Antibody recognition of Ribonuclease R

The starting design is an antibody Fv set against Ribonuclease R from Gammaproteobacteria, or possibly one domain of it. All structures and binding changes here are computed predictions, not observations.

Target: MSKDPFQEREAEKYENPIPSREFILAHLEKREKPASREELAAEMNIQGDEQLEALRRRLRAMERDGQLVFTRRQCYVLPERLDLLAR

Starting design: VH: EVQLVESGGGLVQPGGSLRLSCAASGFSIFAHHMSWVRQAPGKGLEWVASIRIYTLKIDYADSVKGRFTISADTSKNTAYLQMNSLRAEDTAVYYCARLLSKEGIFLLWGQGTLVTVSS VL: DIQMTQSPSSLSASVGDRVTITCRASQDITKYLAWYQQKPGKAPKLLIYSASSLLSGVPSRFSGSGSGTDFTLTISSLQPEDFATYYCQQSLSYPLTFGQGTKVEIK

Folding the sequences together gives this model.
């Protein structure tokens, strides 16, 4: 199982840390297909009400920052995956 | 609009150093792979270096290993190429390009910046 | 390292001609091959990726074929804007490598 190389940074900021933005992006790259928030939580073993809400907030912040794309099918995808779609 | 703009090229003597910048707009470099590709005058294209920012995976061409360093500053949305121990054969237009990682192709290119290494 | 060899190095053609450019890889790259067009003073522009996939917005007169080690770019009816230099690039592995280019000139 892959380790989040930024786990210590996250643990310094949060009592119950979830995977970093970097780890989430690396996970989506390896996965290749769009993933829902629920799929990301299951695949990254994120449980607990606080941690699931933290994931929701992080994904939303990443979308606002242009680091993720949220699709009409309520899935997240790397922005580069849209580069070859009909233009 | 999405674009890349290179800067920092110029004339330098052999053994000298230059730092190239690649300012990105319209997208976040944090979620992308940034690369440098060069072209000597009248010659073909040569890939130089790439960085995948969110994993810090860095790759260099053998011709530049140990002399060039690729880096990025996500707060400035800018990638860099630090070029040390420059040689005449490093003379080229240097393009910044965004690598589409799975396909290994360059969709987005800057306009290039000229580096001339001459006595 | 994977070496890419283009043929011919240059060619002269007239508007309306069918133009064929070949690219040979030094080892099997399956379909990890791209074609670029470059005009003087400009950055390269992607035309084709994965050997045969035409990028959106590229005219349908451009086509790519091949797999393994031998690849072809074809322009079915050359237009005035197609006079340029064309490069193939393998995308299988680092170092990413380009062919030496094929210059297409007006006759």
């Amino acid at each position: 199982m892959s380790k989040d190389p930024f786990q210590e940074r996250e643990a310094e900021k949060y009592e119950n840390p979830i995977p970093s933005r970097e780890f989430i992006l690396a996970h989506l790259e390896k996965r290749e297909k769009p993933a829902s928030r629920e799929e990301l939580a299951a695949e990254m073993n994120i449980q607990g009400d606080e941690q699931l809400e933290a994931l929701r907030r992080r994904l939303r912040a990443m979308e606002r920052d242009g680091q993720l794309v949220f699709t009409r099918r309520q899935c997240y995808v790397l922005p580069e995956r849209l580069d070859l779609l009909a233009r | 609009e999405v674009q890349l703009v290179e800067s920092g090229g110029g004339l330098v003597q052999p053994g000298g150093s230059l730092r190239l910048s690649c300012a990105a707009s319209g997208f976040s470099i944090f979620a992308h792979h940034m690369s440098w590709v060069r072209q000597a005058p009248g010659k073909g294209l040569e890939w130089v270096a790439s960085i995948r920012i969110y994993t810090l995976k860095i790759d260099y061409a053998d011709s530049v290993k140990g002399r060039f360093t690729i880096s990025a500053d996500t707060s400035k949305n800018t990638a860099y190429l630090q070029m040390n121990s420059l040689r005449a054969e490093d003379t080229a237009v240097y393009y910044c390009a965004r690598l589409l990682s799975k396909e290994g192709i360059f969709l987005l290119w800057g306009q290039g910046t000229l580096v001339t290494v001459s006595s | 390292d994977i070496q890419m060899t283009q043929s011919p190095s240059s060619l002269s053609a007239s508007v309306g001609d069918r133009v064929t450019i070949t690219c040979r890889a030094s080892q099997d790259i399956t379909k990890y091959l791209a074609w670029y067009q470059q005009k003087p003073g400009k950055a390269p522009k992607l035309l084709i990726y994965s050997a045969s996939s035409l990028l959106s917005g590229v005219p349908s007169r451009f086509s790519g074929s091949g797999s393994g080690t031998d690849f072809t770019l074809t322009i079915s009816s050359l237009q005035p804007e197609d006079f340029a230099t064309y490069y193939c690039q393998q995308s299988l592995s680092y170092p990413l490598t380009f062919g030496q280019g094929t210059k297409v000139e007006i006759k």

Heavy- and light-chain residues carry the prefixes H: and L:, and target residues carry none. Numbering is sequential along each chain.

The heavy chain makes most of the contact. H:F30 and H:Y54 lie against the helix bearing E22 and L25, where H:R52 pairs with E29. H:A31 and H:H32 meet P79, while CDR-H3 covers E80, D83 and L84, with L:Y49 alongside. Each round alters the best design so far, called the reference, which is initially this one.

1. Changing Y to K at position H:54 may render the binder far less potent than the reference, by prediction. The tyrosine rests on E22, L25, A26 and E29 and hydrogen-bonds to E29, whereas the lysine variant has no reliable pose. Even among glutamates, a positive charge seems a poor substitute for a broad ring.

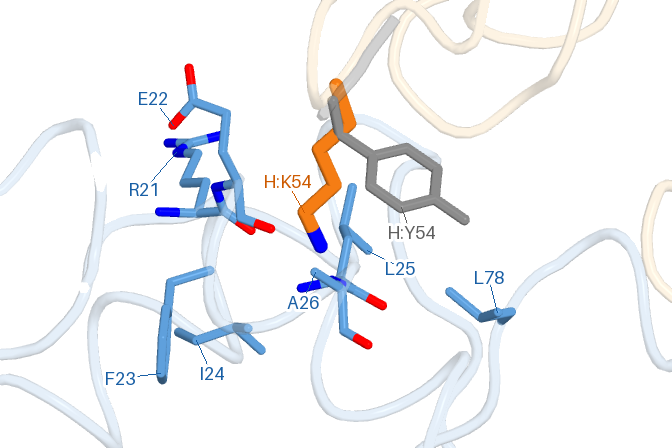
Y to K at H:54, overlaid on the earlier pose near E22, L25 and A26, with the old side chain gray, the new one orange and target residues blue. In every panel, a dashed line is a polar contact in that particular model; the text goes by what most predictions agree on, which may be fewer bonds.

2. Carrying L in place of R at position H:52, the binder is expected to attach much less firmly. The arginine lies against E29 and forms a salt bridge with it. Leucine cannot pair with a carboxylate, which probably explains why the variant finds no dependable placement.

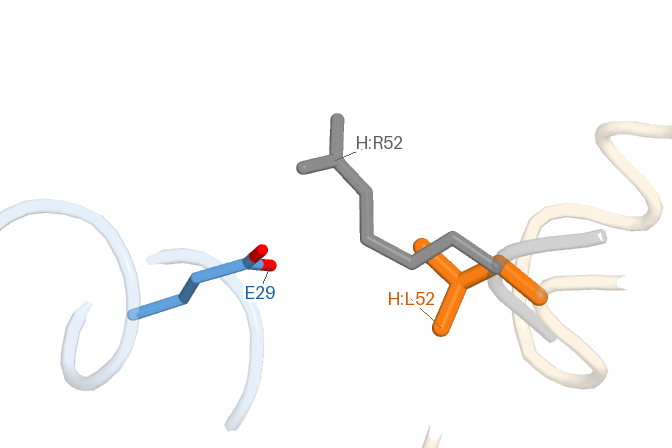
R to L at H:52, with E29.

3. With L changed to Q at position H:100, the binder forms a predicted interaction weaker than the reference's. Glutamine gains a hydrogen bond to the E80 backbone but gives up leucine's packing against E80, D83 and L84. The bond apparently does not repay the lost surface.

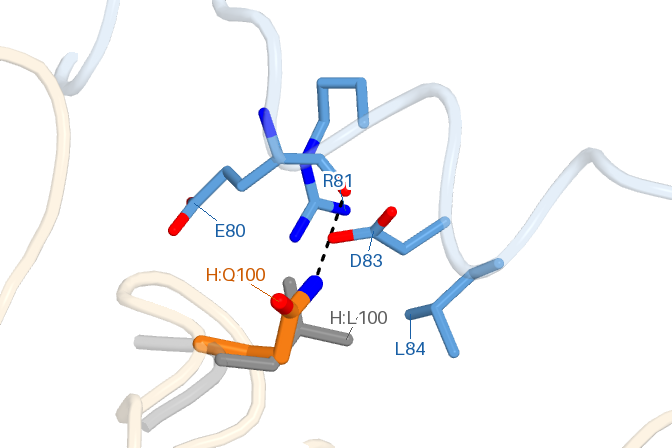
L to Q at H:100, with E80, D83 and L84.

4. Changing R to Y at position H:98 may leave the binder far less potent, according to the model. The arginine forms a salt bridge with D83, and with tyrosine no trustworthy pose emerges. A neutral ring seems unable to replace that charge pair.

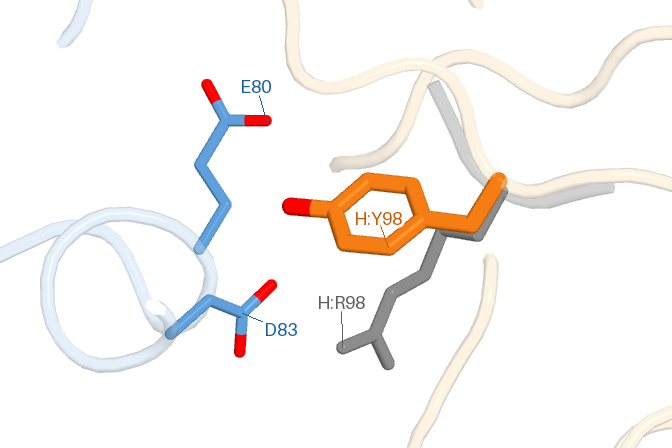
R to Y at H:98, overlaid on the earlier pose beside E80 and D83.

5. Carrying H in place of L at position H:100, the binder is predicted to attach more firmly. Histidine keeps the packing on E80, D83 and L84 and adds a hydrogen bond to the E80 backbone, so a flat, polar ring seems to supply the coverage that glutamine lacks. Nearby, H:K102 gains a backbone hydrogen bond to E80 and H:I105 settles against L84, while H:E103 loses its salt bridge to R81. This variant becomes the reference.

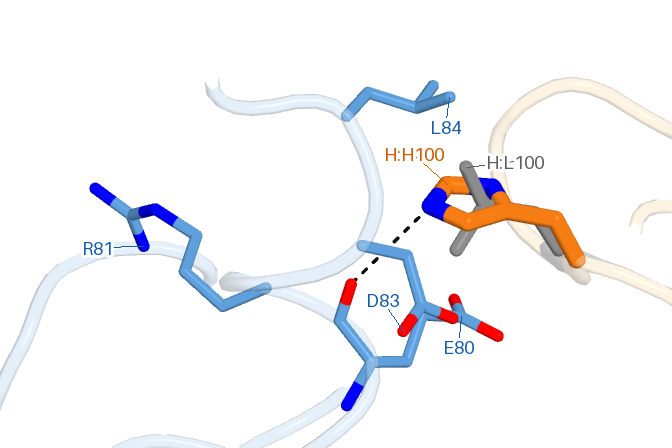
L to H at H:100, with E80, R81, D83 and L84.

6. With F changed to Y at position H:30, the modelled interaction is far weaker than the reference's. The added hydroxyl bonds to E22, and the ring still touches E22, L25 and Q67, but contact with R21 disappears. A polar tip may pull the side chain out of its best seat.

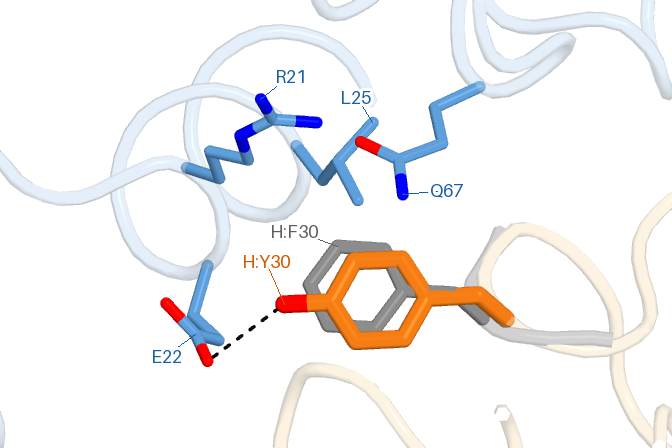
F to Y at H:30, with R21, E22, L25 and Q67.

7. Changing I to Y at position H:105 may make the binder much less potent, as computed. Isoleucine makes a nonpolar contact with L84, while the tyrosine variant cannot be placed with confidence. The larger ring may not fit there.

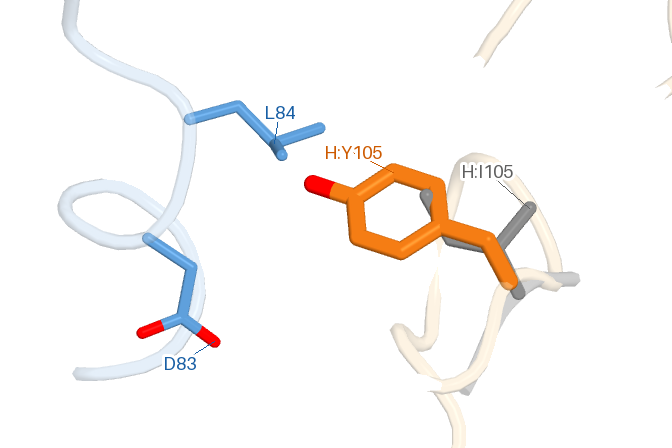
I to Y at H:105, overlaid on the earlier pose beside D83 and L84.

8. Carrying V in place of H at position H:32, the binder is expected to attach less firmly. Histidine lies against P79 and E80, but valine keeps no lasting hold on the target, perhaps because it is too short. H:E103 and H:L107 also lose contact with L84.

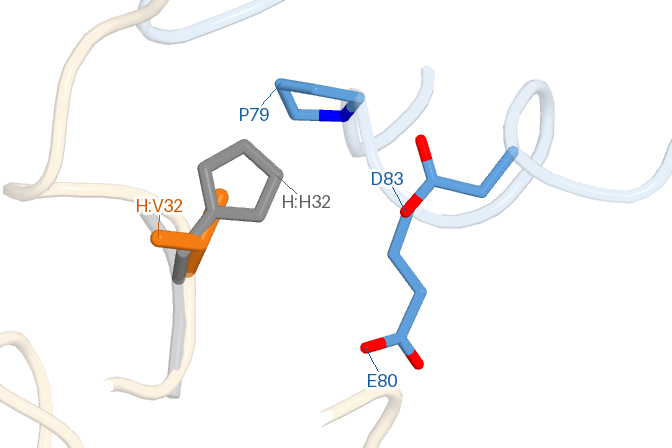
H to V at H:32, with P79, E80 and D83.

9. With R changed to K at position H:52, the predicted interaction is stronger than the reference's. Lysine preserves the salt bridge to E29, though without arginine's packing, and H:S101 loses a hydrogen bond to E80. Together with round 2, this suggests that positive charge is what counts, but the contacts do not explain lysine's advantage. The change is carried forward.

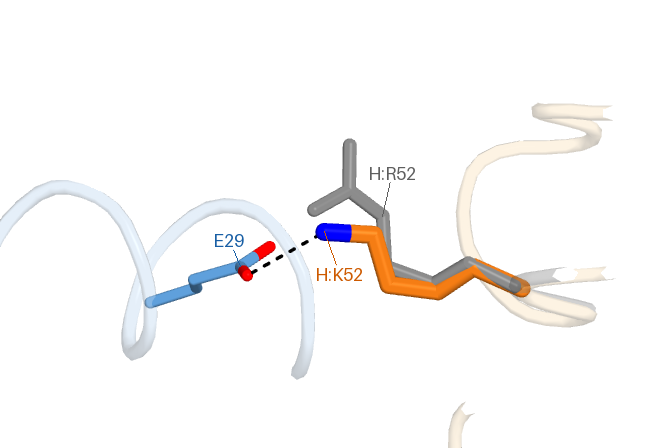
R to K at H:52, with E29.

10. Changing A to P at position H:31 may leave the binder about as potent as the reference, by prediction. Proline touches Q67 and P79 just as alanine does, although H:Y54 loses its packing on E29. The small ring appears to be tolerated, and the reference keeps alanine.

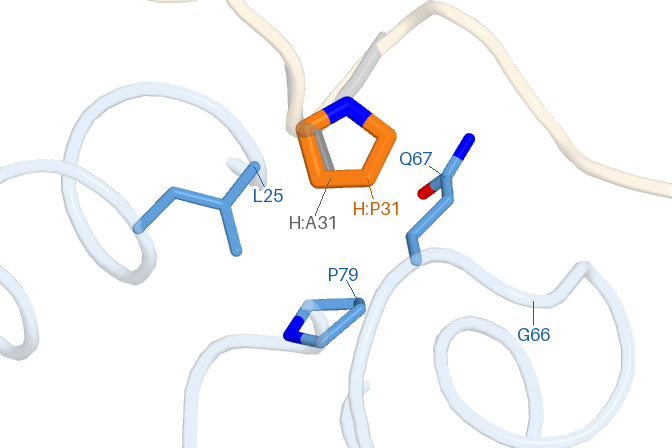
A to P at H:31, with L25, Q67 and P79.

11. Carrying F to Y at H:30, K to R at H:52, Y to F at L:49 and S to K at L:56, the binder is predicted to attach far less firmly. H:Y30 again bonds to E22 and loses R21, while H:R52 regains packing on E29. L:F49 stays against L84, and L:K56 only grazes R87 where serine made no steady contact. H:S101 recovers a hydrogen bond to E80 as H:K102 loses one. Rounds 6 and 9 make the heavy-chain changes plausible causes, but the light-chain effects cannot be separated.

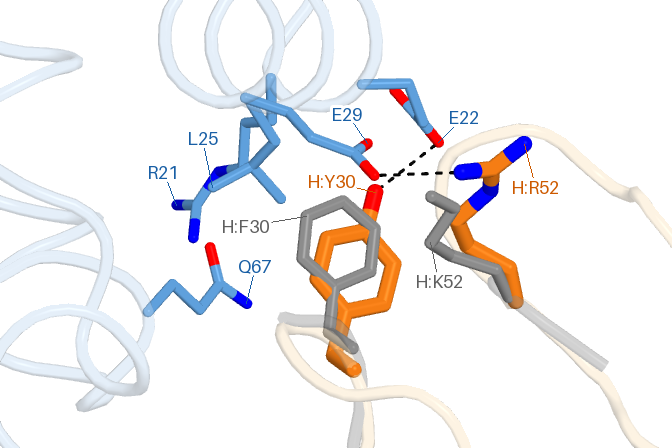
F to Y at H:30 and K to R at H:52, with R21, E22, L25, E29 and Q67.

12. With A changed to Y at position H:31, the computed interaction is much weaker than the reference's. No reliable pose is found. Since alanine and proline both fit against Q67 and P79, tyrosine is probably too bulky for the space.

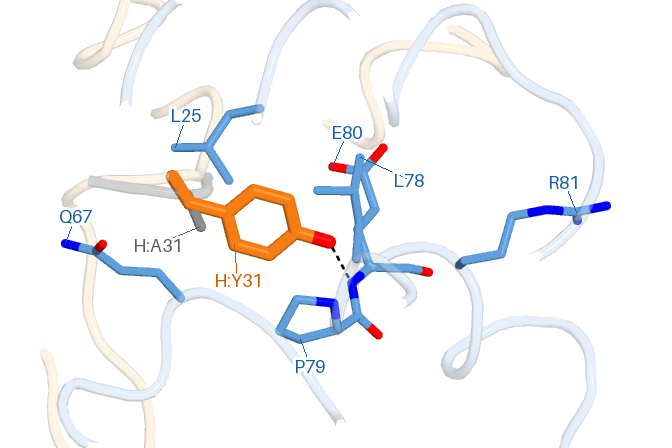
A to Y at H:31, with L25, Q67, L78 and P79.

13. Changing H to R at position H:100 may render the binder less potent, in the model. Arginine bonds to the E80 backbone and packs on E80 and L84, but no longer on D83. H:H32 gains packing on E80, while H:K102 loses its backbone bond there. Despite the acidic surroundings, a snug fit seems to matter more here than charge.

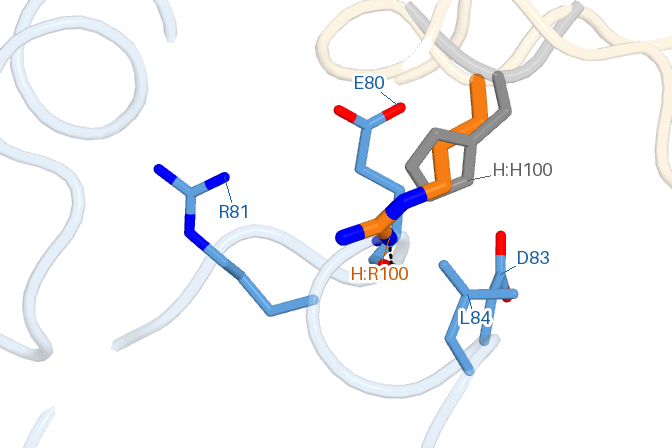
H to R at H:100, with E80, D83 and L84.

14. Carrying Y in place of L at position H:99, the binder is expected to attach less firmly. Either residue only brushes E80, so the effect is probably indirect, through the shape of the loop. H:H32 gains packing on P79 and E80, but H:H100 loses L84 and H:K102 loses its backbone bond to E80.

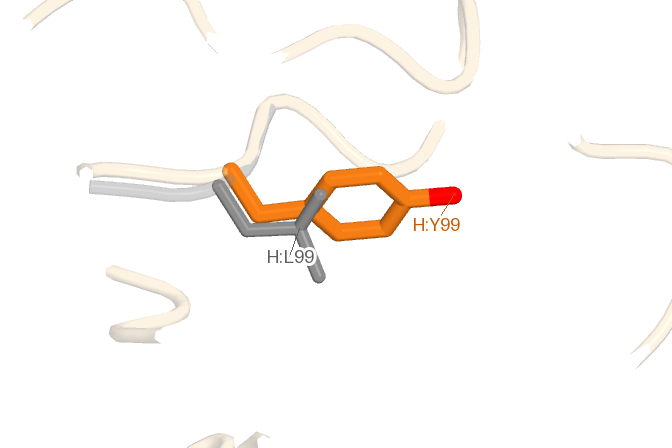
L to Y at H:99, with no target residue near enough to be drawn.

15. With F to L at H:30, A to P at H:31, G to K at H:104 and Y to F at L:94, the binder forms a predicted interaction stronger than the reference's. H:L30 retains phenylalanine's contacts with R21, E22, L25 and Q67. H:P31 adds L25 to Q67 and P79, and H:S28 now packs and hydrogen-bonds with Q67. Positions H:104 and L:94 have no steady target contact before or after. A closer fit of CDR-H1 is a plausible reason, but no single change can be credited, and proline alone made little difference in round 10. All four pass into the new reference.

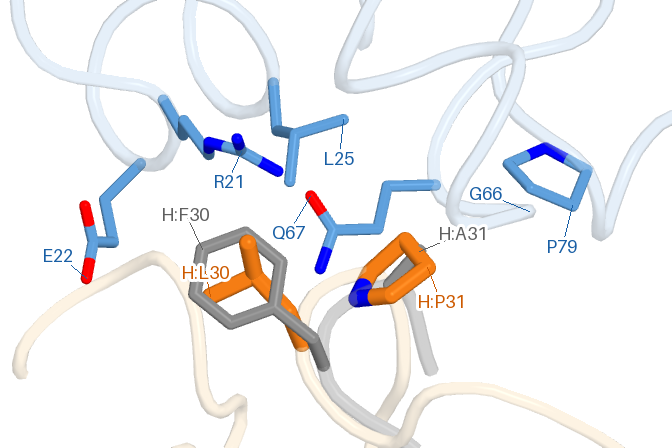
F to L at H:30 and A to P at H:31, with R21, E22, L25, Q67 and P79.

16. Changing L to K at position H:30 may render the binder far less potent, by prediction. Lysine forms a salt bridge with E22 and still touches Q67, but leaves R21 and L25. H:S28 also lets go of Q67, though H:K102 gains a salt bridge to E32. As with tyrosine, a polar bond to E22 seems a poor trade for nonpolar packing.

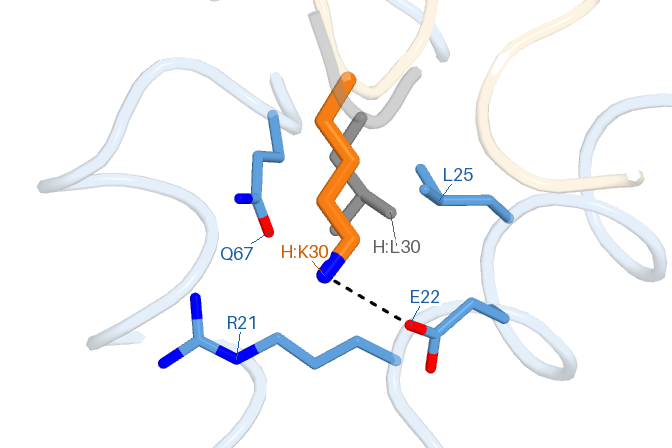
L to K at H:30, with R21, E22, L25 and Q67.

17. Carrying P in place of I at position H:105, the binder is expected to attach much less firmly. Isoleucine rests on L84, whereas the proline variant has no dependable pose. Proline may distort the loop backbone as well as shorten the side chain's reach.

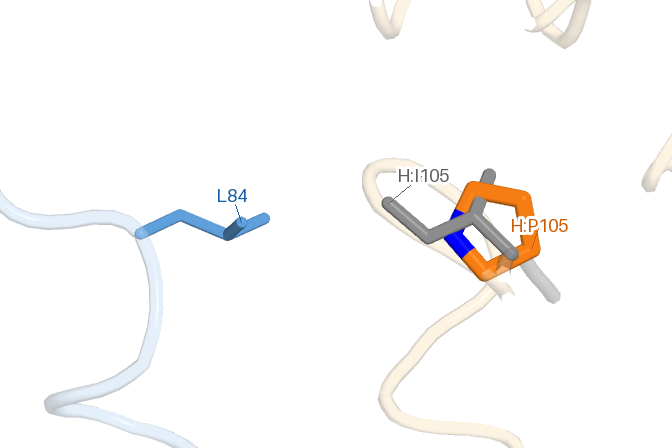
I to P at H:105, overlaid on the earlier pose beside L84.

The best design is that of round 15, with a confidently modelled interface and far stronger predicted binding than the start. It differs from the start at H:L30, H:P31, H:K52, H:H100, H:K104 and L:F94.

Final design: VH: EVQLVESGGGLVQPGGSLRLSCAASGFSILPHHMSWVRQAPGKGLEWVASIKIYTLKIDYADSVKGRFTISADTSKNTAYLQMNSLRAEDTAVYYCARLHSKEKIFLLWGQGTLVTVSS VL: DIQMTQSPSSLSASVGDRVTITCRASQDITKYLAWYQQKPGKAPKLLIYSASSLLSGVPSRFSGSGSGTDFTLTISSLQPEDFATYYCQQSLSFPLTFGQGTKVEIK

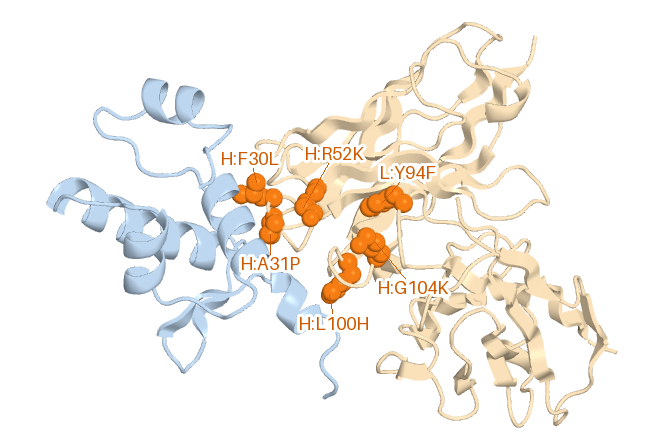
The whole final complex, with the target pale blue, the binder pale orange and side chains that differ from the start as orange spheres.

For this target, the predictions favor close packing anchored by well-placed positive charges. Around R21, E22, L25 and Q67, they favor a nonpolar leucine or phenylalanine at H:30, a small alanine or proline at H:31 and tyrosine at H:54. For the acidic residues, they favor lysine at H:52 facing E29 and arginine at H:98 facing D83. Across P79, E80, D83 and L84, they favor histidines at H:32 and H:100 and isoleucine at H:105, with leucine retained at H:99 to support the loop.

They disfavor removing either anchoring charge, introducing tyrosine at H:31, H:99 or H:105, placing proline at H:105 and shortening H:32 to valine. They also disfavor lysine at H:30 or H:54 and arginine at H:100, however acidic the neighborhood. On this surface, a new hydrogen bond or salt bridge is not predicted to help when the side chain gives up packing to make it.